User: The target is a PDZ domain-containing protein from Bacillales: NAVIAAYQKAGKQVKYSFNGIFASSVVSDMPAKGKIEVGDKIISADGKTYESAEKLIDYISSKKAGEKVTFHIERDTKEKTVVIVLKSFPDDPKRAGIGVALYTDRNVKV

The starting antibody Fv, numbered sequentially along each chain, is: VH: EVKLVESGGGLVKPGGSLKLSCTASGITSSSPLLSWVRQIPEKRLEWVASILYNGNAFYPDSVKGRFTISRDNVRNILYLQMSSLRSEDTALYYCARLGDVDYWGQGTLVTVSS VL: DIVMTQAAFSNPVTLGTSASISCRSTKSINHYYYFSLPYWYLQKPGQSPQLLIYQNRYLASGVPDRFSSSGSGTDFTLRISRVEAEDVGVYYCAQEYELRFTFGGGTKLEIK

The predicted pose of the binder on its target:
């Protein structure tokens, strides 16, 4: 981003506003399919909020196949609760997840 | 039967503006993501904008600040407001729903020429 | 943004033989945690693009199983077994990290 690059070149700090963590894709044969949709905002997982998608992914990745995570999400301005049981990845059975890509939505503040 | 129909293309001078529309019919649930993708004839595809149902929009650096995507969720119409147009924006502009099930329109041609 | 790189042309193939189309990304595309694996599209002459494979794994509806994909990290391959005349066109890989889409430059499949 040109604004970010200009600030960093000048030695200035870049600040962000946190808008939330959102689902960007859902894997077809994994347990989030049918429960989480693209564009859902992830409010909390197991009662805890996270400051970034990376931190939430770290939490989910700490769990094993067969364990569950309870998500509070927002879809179309309505809150929902979904429970998702982790499944081993088909191409890497040592790892488990729910099959959703997540991103952190932030605005740059200057 | 999902059908995407683009309109609003045409000839415009460099520095000018143009607004494209895409009517989405046959969508029975809210589509979470709609996109514009452009193609110079016999050249690569280039993504130019996407918008979520909630209005969050995404752009590549090449059009950021010049193009604005918007959607009317009641009428199922997708828009692309283009301004400060350049000759390199000349392309066939597709309206698309991307993802695990894709839908594409036939495209509307935008020509930027003096 | 992540750049997807493809050769402009495949090696020409004889009908009924196999073809492979390569795609390389500038950044490692993580498995299931941060972003989707690549998508593969075919654009036949005079047509809009159509999805063949999503998430570098799943066949789109109506796509025959002679299409398949492999690879991880930065290197991905689309394979077409028993190439048919209707497979002629330009093949694109694409990625959607953080809902920021990028397409490869396209690889034209040629039949000799």
């Amino acid at each position: 981003n040109a604004v970010i690059a200009a600030y960093q070149k000048a030695g200035k700090q870049v600040k962000y506003s946190f808008n939330g963590i959102f689902a960007s894709s859902v894997v077809s044969d994994m347990p989030a399919k049918g429960k989480i949709e693209v564009g859902d905002k992830i409010i909390s997982a197991d009662g805890k909020t996270y400051e970034s998608a990376e931190k939430l992914i770290d939490y989910i990745s700490s769990k094993k196949a067969g364990e569950k995570v309870t998500f509070h999400i927002e879809r179309d301005t309505k809150e929902k609760t979904v429970v998702i049981v982790l499944k081993s990845f088909p191409d890497d059975p040592k790892r488990a997840g729910i099959g959703v890509a997540l991103y952190t939505d932030r605005n740059v503040k200057v | 039967e999902v059908k995407l129909v683009e309109s609003g293309g045409g000839l415009v001078k460099p520095g000018g503006s143009l607004k494209l529309s895409c009517t989405a019919s046959g969508i029975t649930s809210s589509s979470p993501l709609l996109s514009w993708v452009r193609q110079i004839p016999e050249k690569r595809l280039e993504w130019v904008a996407s918008i979520l149902y909630n209005g969050n929009a995404f752009y590549p650096d090449s059009v950021k600040g010049r193009f604005t995507i918007s959607r009317d969720n009641v009428r199922n119409i997708l828009y692309l407001q283009m301004s400060s147009l350049r000759s390199e924006d000349t392309a066939l502009y597709y309206c698309a729903r991307l993802g695990d099930v894709d839908y594409w329109g036939q495209g509307t041609l935008v020509t930027v020429s003096s | 943004d992540i750049v997807m790189t493809q050769a402009a042309f495949s090696n020409p193939v004889t009908l009924g033989t196999s073809a492979s189309i390569s795609c390389r990304s500038t950044k490692s595309i993580n498995h299931y945690y941060y972003f989707s694996l690549p998508y593969w599209y075919l654009q036949k002459p005079g047509q809009s693009p159509q999805l063949l494979i999503y998430q570098n794994r799943y066949l789109a509806s109506g796509v025959p199983d002679r299409f398949s994909s492999s690879g991880s990290g930065t290197d991905f391959t689309l394979r077409i077994s028993r190439v048919e005349a209707e497979d002629v066109g330009v093949y694109y890989c694409a990625q959607e990290y953080e809902l920021r889409f990028t397409f490869g430059g396209g690889t034209k499949l040629e039949i000799k």

All structures and binding outcomes here are computed predictions, not assay results.

Assess whether VH Y53R damages binding to the target.

Expert: It doesn't; predicted binding improves. In CDR-H2, Tyr53 rests against target Asp76, whereas arginine forms salt bridges with both Glu37 and Asp76. A positive charge appears to suit this acidic patch. This design becomes the reference, on which the next step builds.

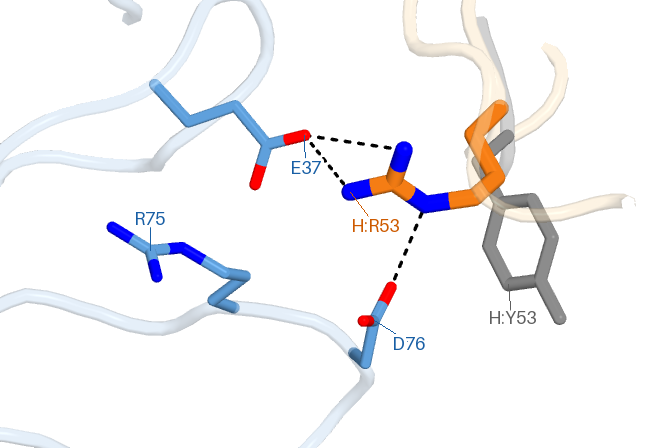
VH Y53R, with the old side chain gray, the new one orange, and target Glu37, Arg75 and Asp76 blue. Throughout, dashed lines are the polar contacts of just the one model drawn; the text goes by what most predictions agree on, which may be fewer bonds.

User: Tighter or looser binding after VH P32L + VL Q55Y?

Expert: Much looser, as modelled, so the reference stays. VH Pro32 touches target Val38, but leucine finds no lasting partner. VL Tyr55 lies against target Ser25 and Val27, without glutamine's hydrogen bond to the Val26 backbone. Either loss could be responsible.

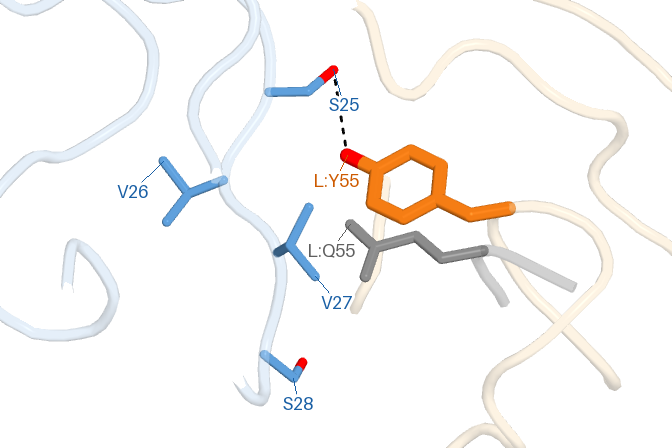
VL Q55Y beside target Ser25, Val26, Val27 and Ser28.

User: Good or bad for binding: VL Y34G + Y58N?

Expert: Good, by prediction, and both enter the reference. VL Tyr34 gives up its packing against target Ile57, and VL Tyr58 its hydrogen bond to target Asp29. Meanwhile, VH Pro32 reaches target Glu37 and VL Gln55 bonds to target Ser28. Removing the rings may let neighboring loops settle better.

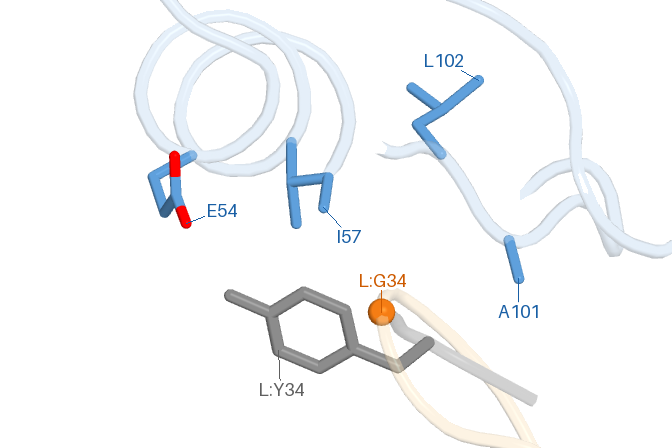
VL Y34G near target Glu54, Ile57, Ala101 and Leu102.

User: Does VH D100W damage binding?

Expert: It doesn't; computed binding is stable. This CDR-H3 position trades a salt bridge with target Lys33 for packing against Val26, Ser28 and Lys33, plus a hydrogen bond to the Val26 backbone. The exchange seems about even, and the reference keeps aspartate.

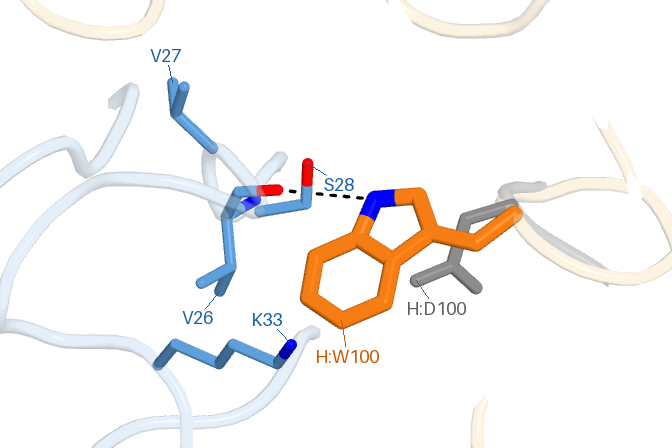
VH D100W with target Val26, Ser28 and Lys33.

User: Tighter or looser after VL L99I?

Expert: Neither, really, in the prediction. Leucine in CDR-L3 touches target Ser24 and Tyr103, while the similarly sized isoleucine keeps only Ser24. VL Tyr32 also moves from target Phe89 to Ile57. The reference is unchanged.

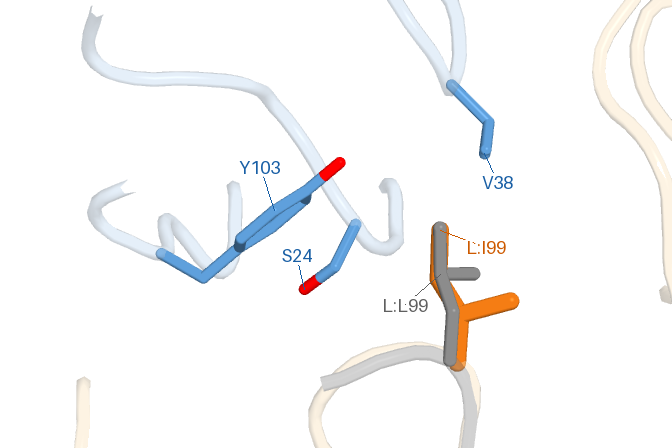
VL L99I among target Ser24, Val38 and Tyr103.

User: Good or bad: VH P32R + VL H31R?

Expert: Bad, with a large predicted loss, and neither is kept. VH Pro32 rests on target Glu37 and VL His31 grazes target Val27 and Asp91, but neither arginine holds a contact. The salt bridge from VH Arg53 to target Glu37 also goes, as does the hydrogen bond from VL Glu96 to target Ser25. The added bulk or charge may disrupt existing pairings.

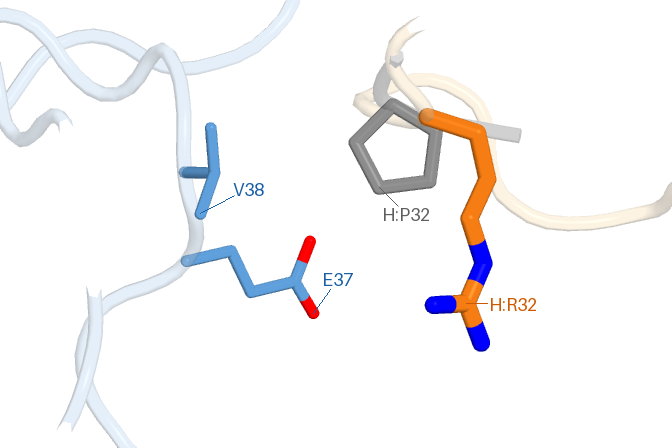
VH P32R near target Glu37 and Val38.

User: Assess whether VL P38L damages binding.

Expert: It doesn't; modelled binding improves, and leucine joins the reference. Neither residue steadily touches the target, so the effect is probably indirect, perhaps from freeing the CDR-L1 backbone of proline's constraint. VL Phe35 now meets target Val27 and VL Leu37 meets target Ser25, although some contacts with target Ser28, Phe89 and Pro90 lapse.

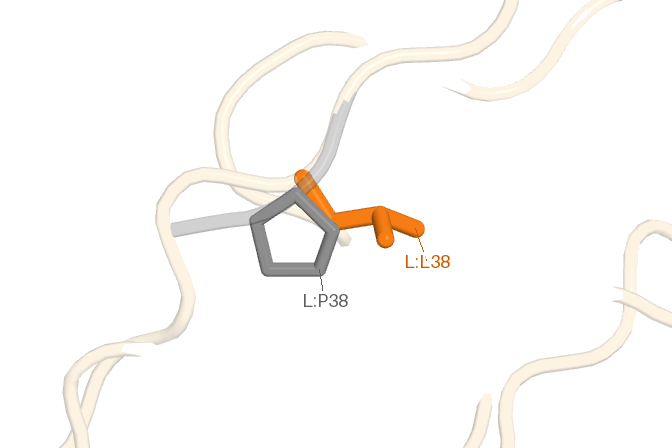
VL P38L, with no target residue close enough to draw.

User: Tighter or looser after VL E98R?

Expert: Looser, as predicted, so glutamate stays. Both side chains lie against target Tyr103, and the contacts don't explain why reversing the charge hurts.

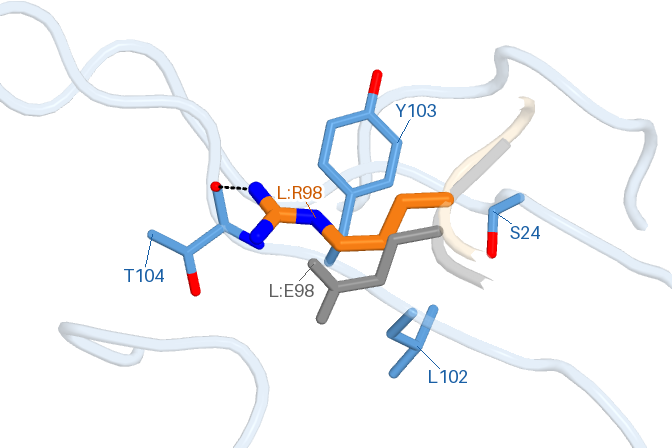
VL E98R beside target Ser24, Leu102, Tyr103 and Thr104.

User: Good or bad: VL Y33Q + F35P?

Expert: Bad for predicted binding, and the pair is dropped. At VL position 33, glutamine keeps target Phe89 and Val100 and bonds to the Ile98 backbone, but loses Ile57 and Ala101. VL Pro35 keeps target Val27 and loses Gly99. This largely nonpolar surface may prefer aromatic rings, though the two effects can't be separated.

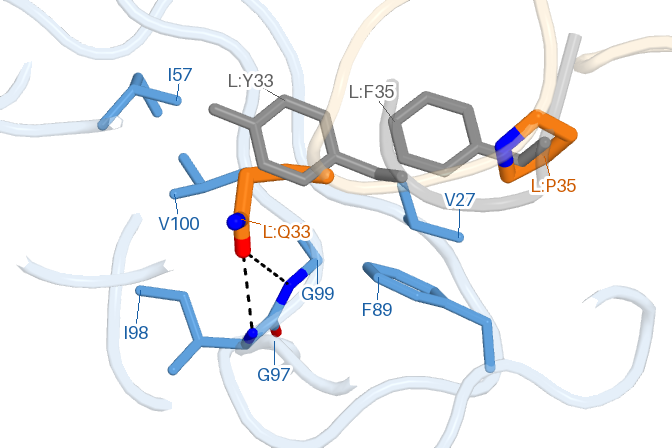
VL Y33Q + F35P with target Val27, Ile57, Phe89, Ile98, Gly99 and Val100.

User: Does VH R53L damage binding?

Expert: It does; computed binding suffers. Leucine only brushes target Asp76 and cannot replace the salt bridges to Glu37 and Asp76. That supports charge pairing as arginine's contribution, and the reference retains it.

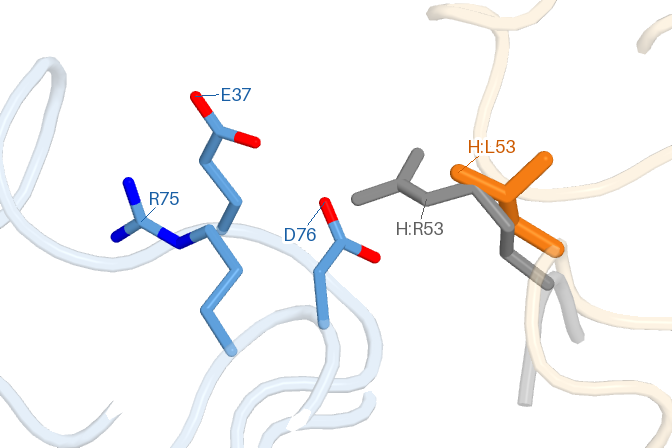
VH R53L facing target Glu37, Arg75 and Asp76.

User: Tighter or looser after VL H31E + L99I?

Expert: Tighter, as modelled, and both are carried forward. VL His31 skims target Arg95, while glutamate has no stable contact. VL Ile99 touches target Ser24 and Tyr103, as leucine does. Elsewhere, VL Phe35 gains target Phe89 and VL Arg57 regains target Pro90. The neutral result for L99I alone hints that H31E matters, but that step uses a different reference.

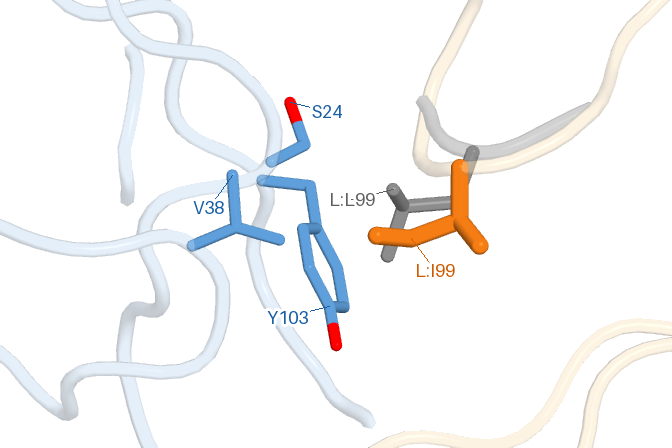
VL L99I beside target Ser24, Val38 and Tyr103.

User: Good or bad: VH R53Y + VL E98Y?

Expert: Very bad, by prediction, so the reference stands. VH Tyr53 touches target Asp76 but forfeits the salt bridges, while VL Tyr98 lies on target Tyr103 as glutamate does. The antibody also shifts, losing packing at target Val27 and Pro90. The missing charge pairing probably contributes, though its share is unknown.

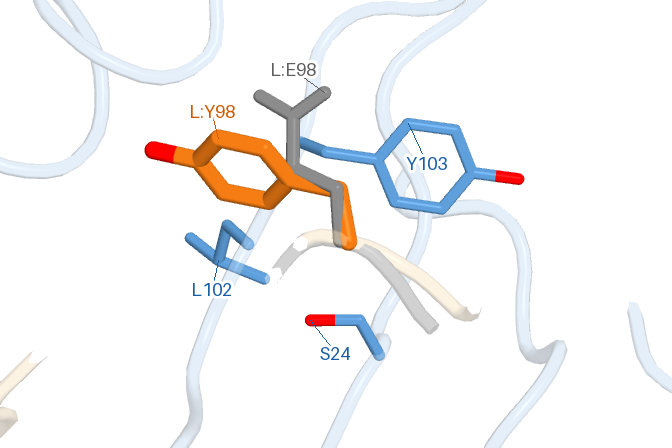
VL E98Y near target Ser24, Leu102 and Tyr103.

User: Assess whether VL N58H damages binding.

Expert: It doesn't; predicted binding holds steady. Asparagine in CDR-L2 only grazes target Ser28 and Asp29. Histidine settles against Asp29, apparently adding little, and the reference keeps asparagine.

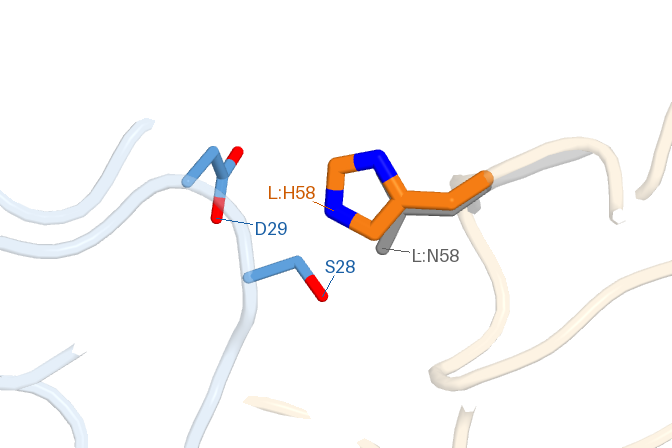
VL N58H next to target Ser28 and Asp29.

User: Tighter or looser after VL L37D + Q55Y?

Expert: Far looser in the prediction, and neither is adopted. VL Asp37 largely loses leucine's packing against target Ser25. VL Tyr55 covers target Ser25 through Val27 and keeps the Val26 backbone bond, but lacks glutamine's bond to Ser28. VH Phe58 also leaves target Tyr103. Partly burying a charge could be costly, as could fitting in the larger ring.

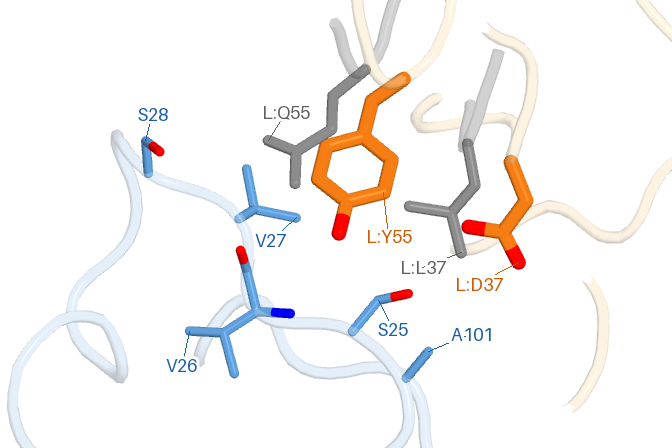
VL L37D + Q55Y with target Ser25, Val26, Val27 and Ser28.

User: Good or bad: VL F35R + Y39R?

Expert: Bad, with a steep computed decline, so the reference stays. VL Arg35 forms salt bridges with target Asp29 and Asp91 and touches Val27 and Pro90, but abandons phenylalanine's contacts with Phe89 and Gly99. VL Arg39 loses tyrosine's faint contact with target Ser25, and VL Glu96 no longer bonds to that serine. The new bridges seem unable to compensate.

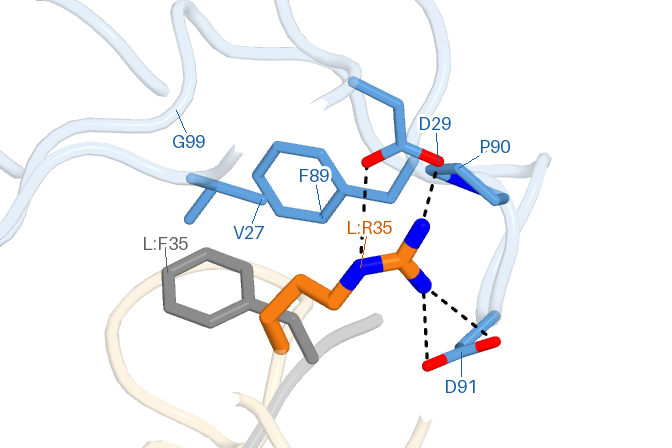
VL F35R among target Val27, Asp29, Phe89, Pro90, Asp91 and Gly99.

User: Does VL F35R alone damage binding?

Expert: It does; predicted binding suffers, though less than with the pair. Arginine bridges to target Asp29 and again loses Phe89 and Gly99, suggesting that nonpolar packing is worth more here than a charge pair. Y39R likely adds its own harm in the previous step. Phenylalanine stays.

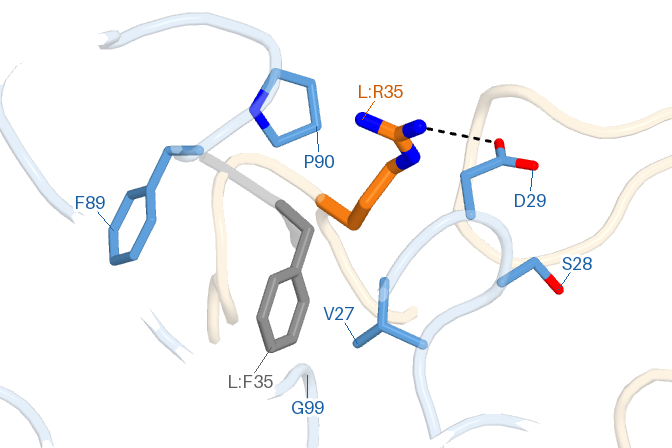
VL F35R near target Val27, Asp29, Phe89, Pro90 and Gly99.

User: Tighter or looser after VH R53A + VL G34D?

Expert: Much looser, as computed, and both are discarded. VH Ala53 loses the salt bridges to target Glu37 and Asp76. VL Gly34 lightly touches target Phe89, Asp91 and Asp92, whereas aspartate holds no contact. Repulsion from those acidic residues may compound the loss, but this step doesn't isolate it.

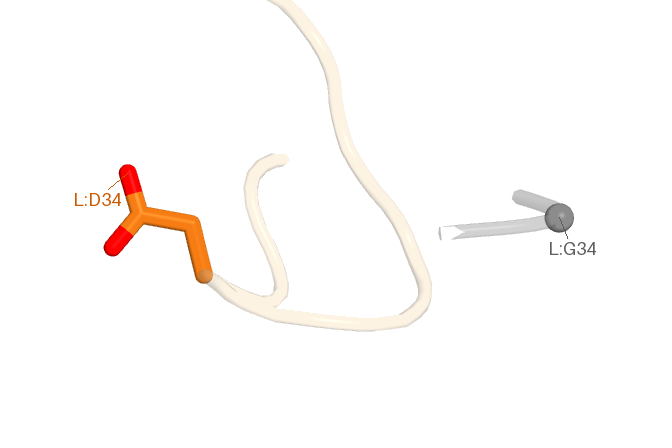
VL G34D, with the old binder laid onto the new pose and no target residue close enough to draw.

User: Which design is best overall?

Expert: The reference carrying VH Y53R and VL H31E + Y34G + P38L + Y58N + L99I. It is predicted to bind far better than the start, and its interface is modelled with confidence.

Its sequence is: VH: EVKLVESGGGLVKPGGSLKLSCTASGITSSSPLLSWVRQIPEKRLEWVASILRNGNAFYPDSVKGRFTISRDNVRNILYLQMSSLRSEDTALYYCARLGDVDYWGQGTLVTVSS VL: DIVMTQAAFSNPVTLGTSASISCRSTKSINEYYGFSLLYWYLQKPGQSPQLLIYQNRNLASGVPDRFSSSGSGTDFTLRISRVEAEDVGVYYCAQEYEIRFTFGGGTKLEIK

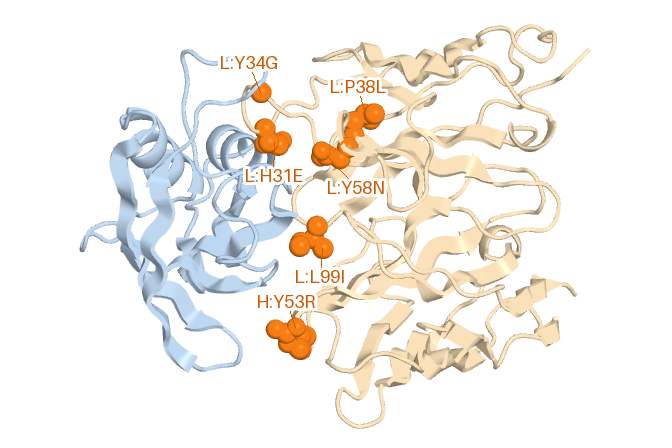
The whole final complex, with the target pale blue, the binder pale orange and side chains that differ from the start as orange spheres.

User: What does this target want from a binder?

Expert: The predictions most directly favor a long, positive side chain at VH position 53, facing target Glu37 and Asp76, and a nonpolar ring at VL position 35, against target Val27, Phe89 and Gly99. They also favor leucine over proline at VL position 38, smaller residues at VL positions 34 and 58 taken together, and VL Glu31 paired with Ile99.

Along target Ser25 to Ser28, the favored design uses nonpolar VL Leu37 and hydrogen bonds from VL Gln55 and Glu96. VH Phe58 and VL Glu98 and Ile99 cover target Tyr103. VL Arg57 pairs with target Asp29 and Asp91, and VH Asp100, where tryptophan does about as well, with target Lys33. Several of these positions are never varied alone, so their importance is inferred.

The predictions argue against removing VH Arg53 or placing arginine at VL positions 35 or 98, and probably 39. Replacing VH Pro32, or introducing VL Tyr55, Asp34 or Asp37, also fares poorly, though these appear only in pairs. A new salt bridge is not expected to help if it costs the packing around target Phe89.